How can a small helical protein grip a surface where greasy side chains lie among charged groups and polar loops? It has to cover the nonpolar atoms without stranding the polar ones away from water or a partner. The target here is an IRF tryptophan pentad repeat domain-containing protein, and the binder is a 65-residue minibinder. All structures and outcomes below are predicted by a model, and none has been measured.

Target: MPQVRLRLKLWLEEQITSEKYPGLSWINEEKRVFRIPWKHGARHGWDIDKDASLFKNWAIHTGKFKPDVDRPDPKTWKANFRCALNSLSDIVELRDHSVKRGNNAFRVYEMLPSGEIPPKRKRK

Starting binder: SMSPADKMSEMLFRMYMRFFKMLLGIEASPRRSRSRRGKRMMRMLRRMLRPIKKMREEIAEAMDQ

Co-folded model of the target and the binder:
């Protein structure tokens, strides 16, 4: 069967549920709150296979990275993923709960029901 | 081998996640989140989460220098 290209929200739900990415997990699935590891590439202990795999797989899914042909470019993978995530109106960062510095930097997001318009401040 | 700062950061991360999971669990239950006991617990958890996050941020800033 031809491969179906999923939009970012549905694709990301599958990646979280698969549990194959250390640190990418539902914090509370009923509330649709999850976290994404966001380790900076210059930090000690950064590893492309651990810390860029989600972004790599998004690049593969969207056709922007072909492992047999393209050179790895994790900075571009991460930037493209960040831009795609930021373009969604139904995935909202809970900034009070994100830790953007340090060895275990991560961001916390909430997936909103379809059609809901997020408030400008974080949800509870 | 982990430095003392790395060990502290990891411990604070684990504490943060434990308390944050508890908070979200209460918020996801209308019965618990609307009760007096649930509201008090949510308030306590929020009060505990804030200094943990701040301390982790301070450690991260120190490590970046």

The site includes target strand residues I27, V33, R35, F106 and V108, along with H97 and the loop from S98 to N104. Binder helix 1 lies across the strands, while helix 3 meets that loop and target R43. Each design mutates the template, meaning the best binder so far, beginning with the starting sequence.

Design 1. What does M17R/L24N do in helix 1?

Prediction: The pair is expected to hurt binding. In the template, binder M17 rests against target R35 and F106, and L24 against target I27, N28, K31 and V33. The mutant cannot be placed reliably. Arginine may repel R35, and asparagine may cover nonpolar surface poorly, but their effects cannot be separated.

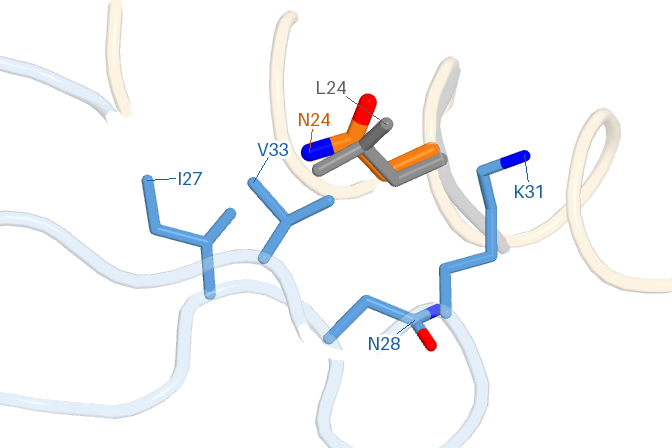
L24N overlaid on the template's pose near target I27, N28, K31 and V33, with the old side chain gray, the new one orange and target residues blue. In every panel, a dashed line is a polar contact in that particular model; some don't hold up in repeat predictions, and the text doesn't count them.

Design 2. How does K53L/D64W fare in helix 3?

Prediction: Predicted binding is reduced. Binder K53 hydrogen bonds to the backbone of target R95, D96 and S98, and D64 forms a salt bridge with target R43. The mutant has no dependable pose, but neither new side chain can reproduce those interactions, which plausibly explains the decline.

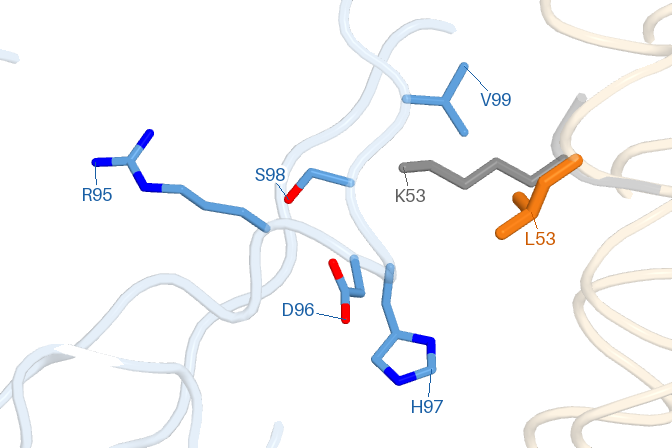
K53L overlaid on the template's pose, with target R95, D96, H97, S98 and V99.

Design 3. What follows from F13S, which swaps an aromatic ring for a small polar side chain?

Prediction: Predicted binding is greatly improved. In helix 1, F13 lies against target R35 and F106, whereas serine only grazes target V99. Elsewhere, binder F20 trades target V108 for V33, and R56 gains contact with V99. Binder D6 loses its hydrogen bond to target N103, and M17 leaves R35. The ring may have kept the helices from settling well, so touching the target need not make a residue useful. F13S joins the template.

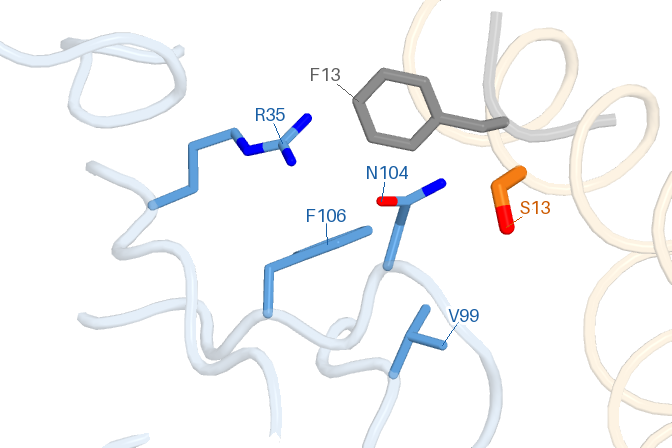
F13S with target R35, V99, N104 and F106.

Design 4. What is the effect of replacing arginines in helices 2 and 3 with R31E/R56M?

Prediction: The pair is predicted to improve binding. Position 31 has no lasting target contact in either form, and M56 lies against target V99 as arginine does. Binder D6 regains target N103, M17 regains target R35, and S9 replaces E10 in hydrogen bonding to target N104. Methionine may suit valine better, or less positive charge may suit this basic target. Neither mutation can be credited alone, and both are carried forward.

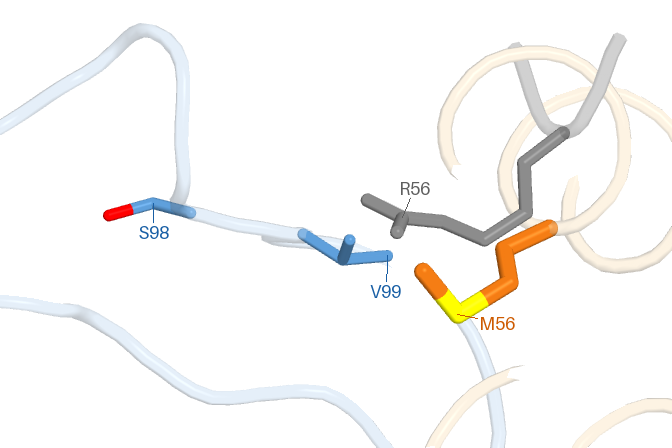
R56M with target S98 and V99.

Design 5. How does the binder respond to F20A/L49M?

Prediction: Predicted binding is sharply reduced. F20 in helix 1 now contacts target I27, V33, H97 and V108, while L49 in helix 3 only brushes H97. No reliable pose emerges for the mutant. Alanine probably leaves the nonpolar patch uncovered, although L49M may contribute.

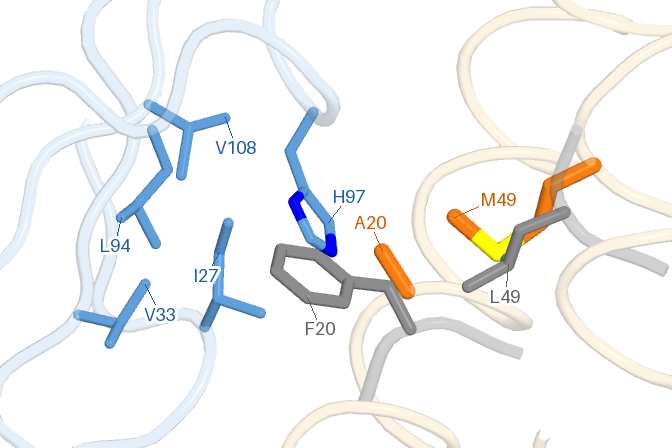
F20A/L49M with target I27, V33, L94, H97 and V108.

Design 6. Does P51E in helix 3 alter binding?

Prediction: Predicted binding is essentially unchanged. Neither residue holds a contact with the target, though binder E27 loses its contact with target K31. Removing a proline often steadies a helix, but no benefit appears here, and the template keeps P51.

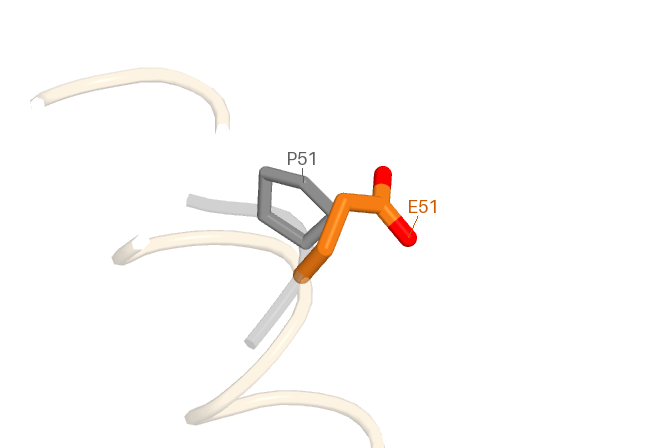
P51E, with no target residue near enough to show.

Design 7. What happens with D6Y/F20T in helix 1?

Prediction: These mutations are expected to hurt badly. Tyrosine leans on target N103 in place of the D6 hydrogen bond. T20 still meets target H97 but gives up I27, V33 and V108. Binder Y16 picks up target V99 and F106, while E27 and K53 lose packing against target K31 and D96, respectively. As in design 5, a short side chain at position 20 is a likely cause, though again it is not tested alone.

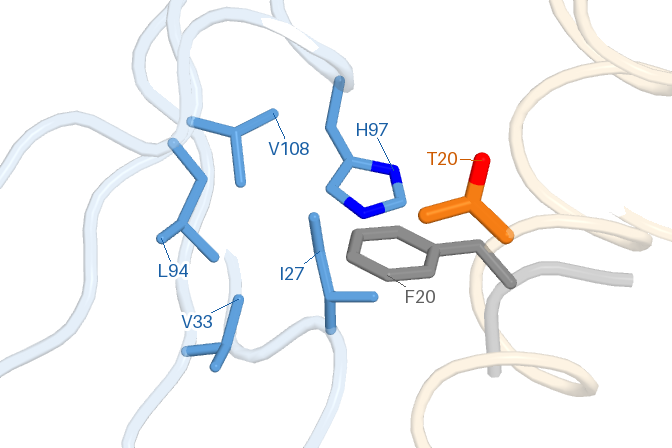
F20T with target I27, V33, L94, H97 and V108.

Design 8. What do the conservative mutations E10Q/Y16F do?

Prediction: They are predicted to impair binding. Position 10 in helix 1 only skims target N104 either way. F16 stays against target H97 and adds F106, but lacks the tyrosine's hydrogen bond to H97, and binder K53 loses contact with target V99. The missing hydroxyl is the most visible explanation, although the lost charge at position 10 could matter too.

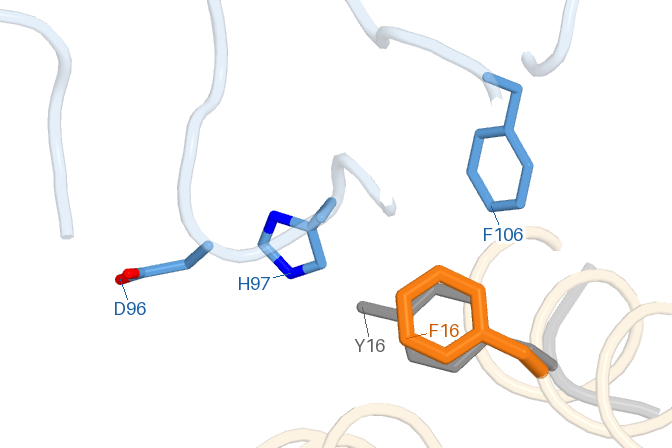
Y16F with target D96, H97 and F106.

Design 9. How does S13E/A60L compare with the template?

Prediction: Predicted binding is reduced. S13 makes only glancing contact with target R35 and F106, whereas glutamate forms a salt bridge with R35 and presses against F106. In helix 3, L60 meets target R101 as alanine does. Binder A28 gains target E30, but the D6 and S9 hydrogen bonds to the target loop disappear, as does the M17 contact with R35. The larger side chains may displace helix 1, costing more than the salt bridge supplies.

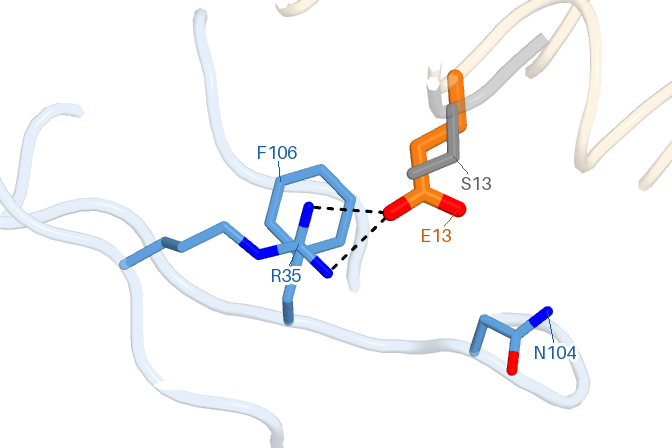
S13E with target R35, N104 and F106.

Design 10. What does Y16N do on its own?

Prediction: It is predicted to impair binding severely. Y16 both lies against target H97 and hydrogen bonds to it, and the mutant has no trustworthy pose. Asparagine can form hydrogen bonds but lacks the ring's reach and surface. Together with design 8, this suggests that the position uses both ring and hydroxyl.

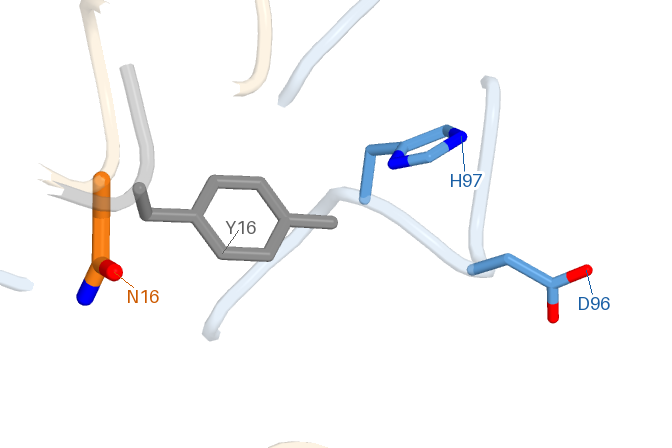
Y16N overlaid on the template's pose, with target D96 and H97.

Design 11. What is the result of L24R in helix 1?

Prediction: Predicted binding is greatly reduced. L24 nestles among target I27, N28, K31 and V33, and its backbone hydrogen bonds to N28. The arginine mutant cannot be positioned with confidence. Burying a charge against nonpolar residues and beside a lysine is probably costly, and a need for nonpolar character would also fit L24N in design 1.

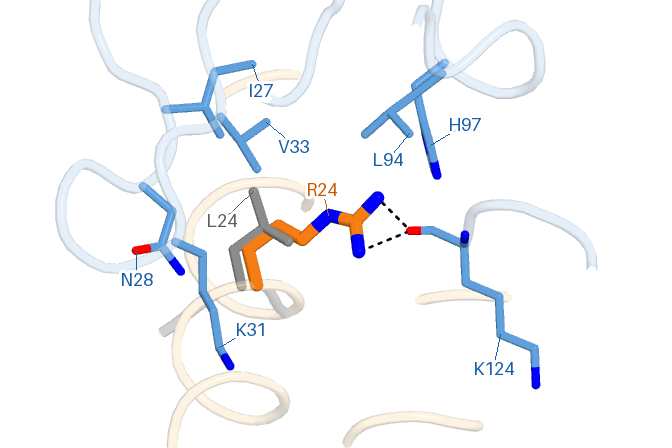
L24R with target I27, N28, K31, V33, L94, H97 and K124.

Design 12. Does neutralizing a charge with E27Q matter?

Prediction: Predicted binding is about the same. Both side chains extend from helix 1 to lie against target K31, suggesting that this contact depends little on charge. The template retains E27.

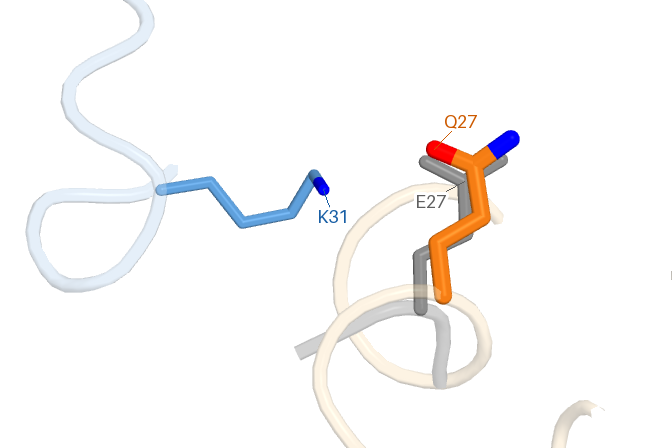
E27Q with target K31.

Design 13. What happens with S9E/F20L in helix 1?

Prediction: The pair is expected to help. S9 hydrogen bonds to target N104, whereas E9 lies along target G102 and N103 and bonds to the N103 backbone. L20 keeps target I27 and H97 but releases V33 and V108. Binder S13 now meets N104, Y16 shifts its hydrogen bond to the H97 backbone and gains target V99, and K53 stops packing against target D96. Leucine apparently supplies enough nonpolar bulk while glutamate engages the loop, but their shares are unknown. Both enter the template.

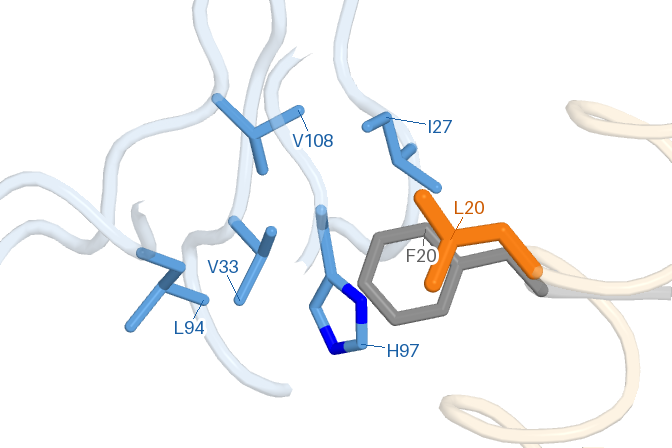
F20L with target I27, V33, L94, H97 and V108.

Design 14. How does K21L/M63Q fare across helices 1 and 3?

Prediction: Predicted binding is strongly reduced. K21 scarcely reaches target I27, and M63 only brushes target R43 and N103. After mutation, L21 sits against I27, Q63 hydrogen bonds to R43, and binder E9 adds a bond to the backbone of target N104. These apparent gains do not explain the outcome.

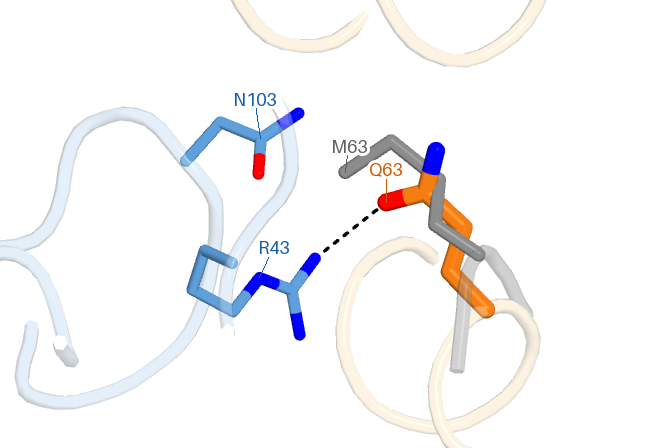
M63Q with target R43 and N103.

Design 15. What follows from L20K/E57S?

Prediction: The pair is expected to hurt greatly. L20 covers target I27 and H97, while E57 in helix 3 has no persistent partner on the target. The mutant's placement is uncertain. A charge on the nonpolar patch is the likelier problem, although both mutations also make the binder more positive.

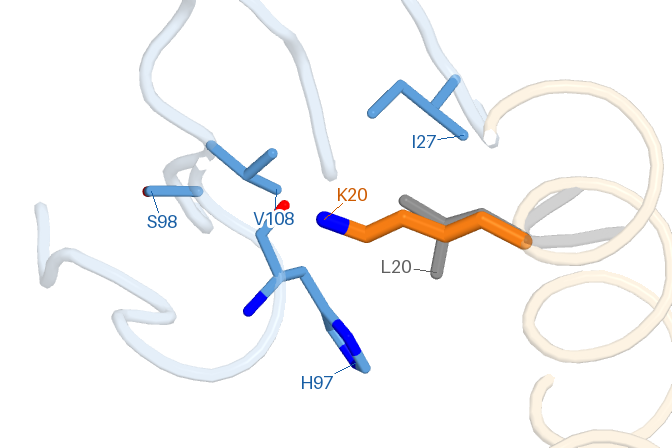
L20K overlaid on the template's pose, with target I27, H97, S98 and V108.

Design 16. What does F19L do, one position earlier in helix 1?

Prediction: It leaves predicted binding roughly unchanged. Neither side chain engages the target steadily. Adjacent residues in a helix point about 100 degrees apart, which may explain why this position is tolerant despite its neighbor's role. F19 stays.

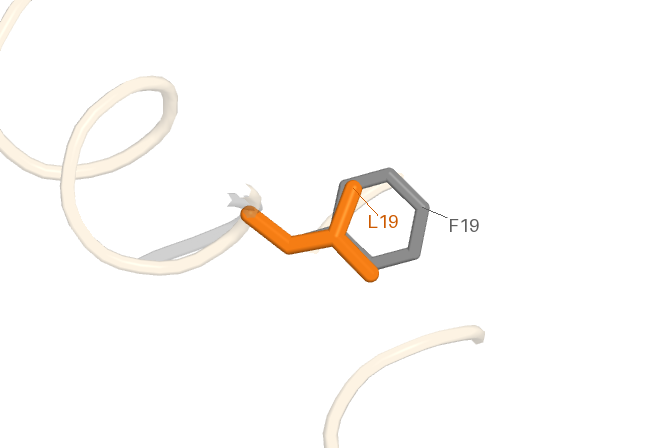
F19L, with no target residue within drawing range.

Design 17. How does K54R in helix 3 affect the design?

Prediction: Little change in binding is expected. The positive charge is preserved, and neither lysine nor arginine has a stable target contact here. The template keeps K54.

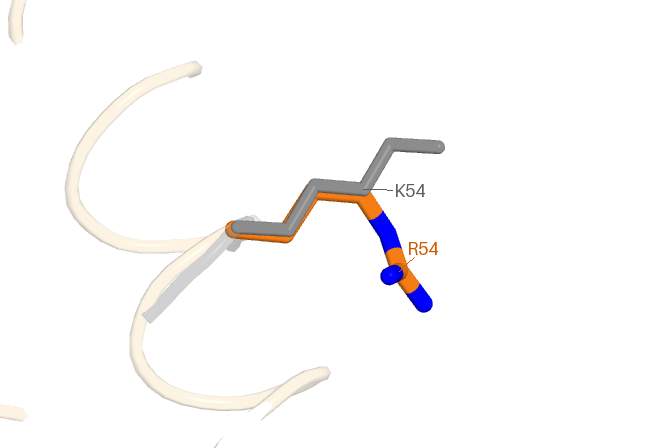
K54R, with no target residue close enough to appear.

Design 18. What is the effect of S13Q/A28R in helix 1?

Prediction: The pair is predicted to impair binding greatly. Where S13 rests against target N104, glutamine bonds to that residue's backbone and meets target F106. R28 keeps alanine's contact with target K31, hydrogen bonds to it through the binder backbone, and forms a salt bridge with target E110. However, binder E9 loses target G102, and L24 loses target N28 and K31. The added bulk may unseat the helix, though neither mutation is isolated.

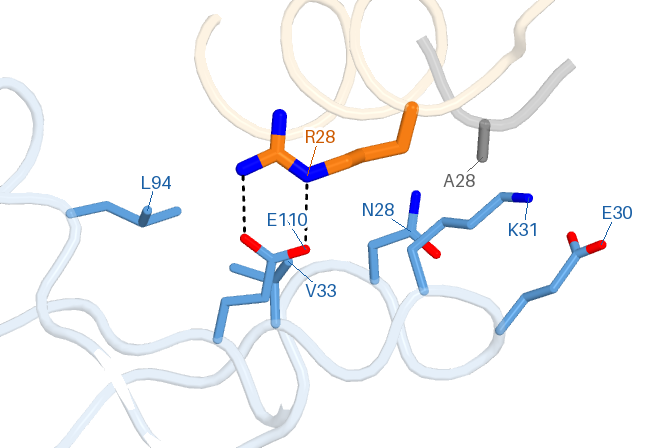
A28R with target N28, E30, K31, V33, L94 and E110.

The best binder overall is design 13, which carries S9E/F13S/F20L/R31E/R56M. Its predicted binding is greatly improved over the start, and its interface is modelled with confidence.

Final binder: SMSPADKMEEMLSRMYMRFLKMLLGIEASPERSRSRRGKRMMRMLRRMLRPIKKMMEEIAEAMDQ

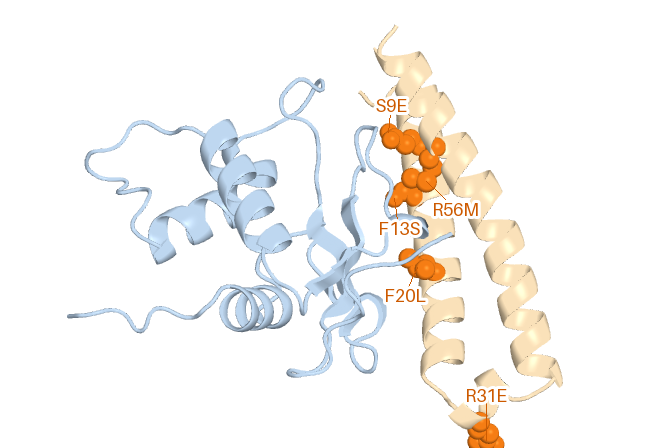
The final complex, with the target pale blue, the binder pale orange and side chains that differ from the start as orange spheres.

Against this target, the predictions favor a nonpolar face on helix 1. Binder M17 covers target I27, R35 and F106, leucine or phenylalanine at position 20 covers target I27 and H97, and L24 fits beside target I27 and V33. Position 16 does best with tyrosine, which offers target H97 both a ring and a hydrogen bond. Position 13 does best with a small serine, the only improvement traced to a single mutation.

Around this core, the favored design pairs binder D6 and E9 with target N103, K53 with the backbone of target R95, D96 and S98, and D64 with target R43, while M56 lies against target V99. The mutations tried at binder positions 19, 27, 51 and 54 matter little. The predictions argue against short or charged side chains at position 20, polar ones at 24, bulk at 13, and replacing K53 and D64 with nonpolar residues, though much of that evidence comes from paired mutations. They also caution against adding a salt bridge or hydrogen bond at the expense of the contacts that already seat helix 1.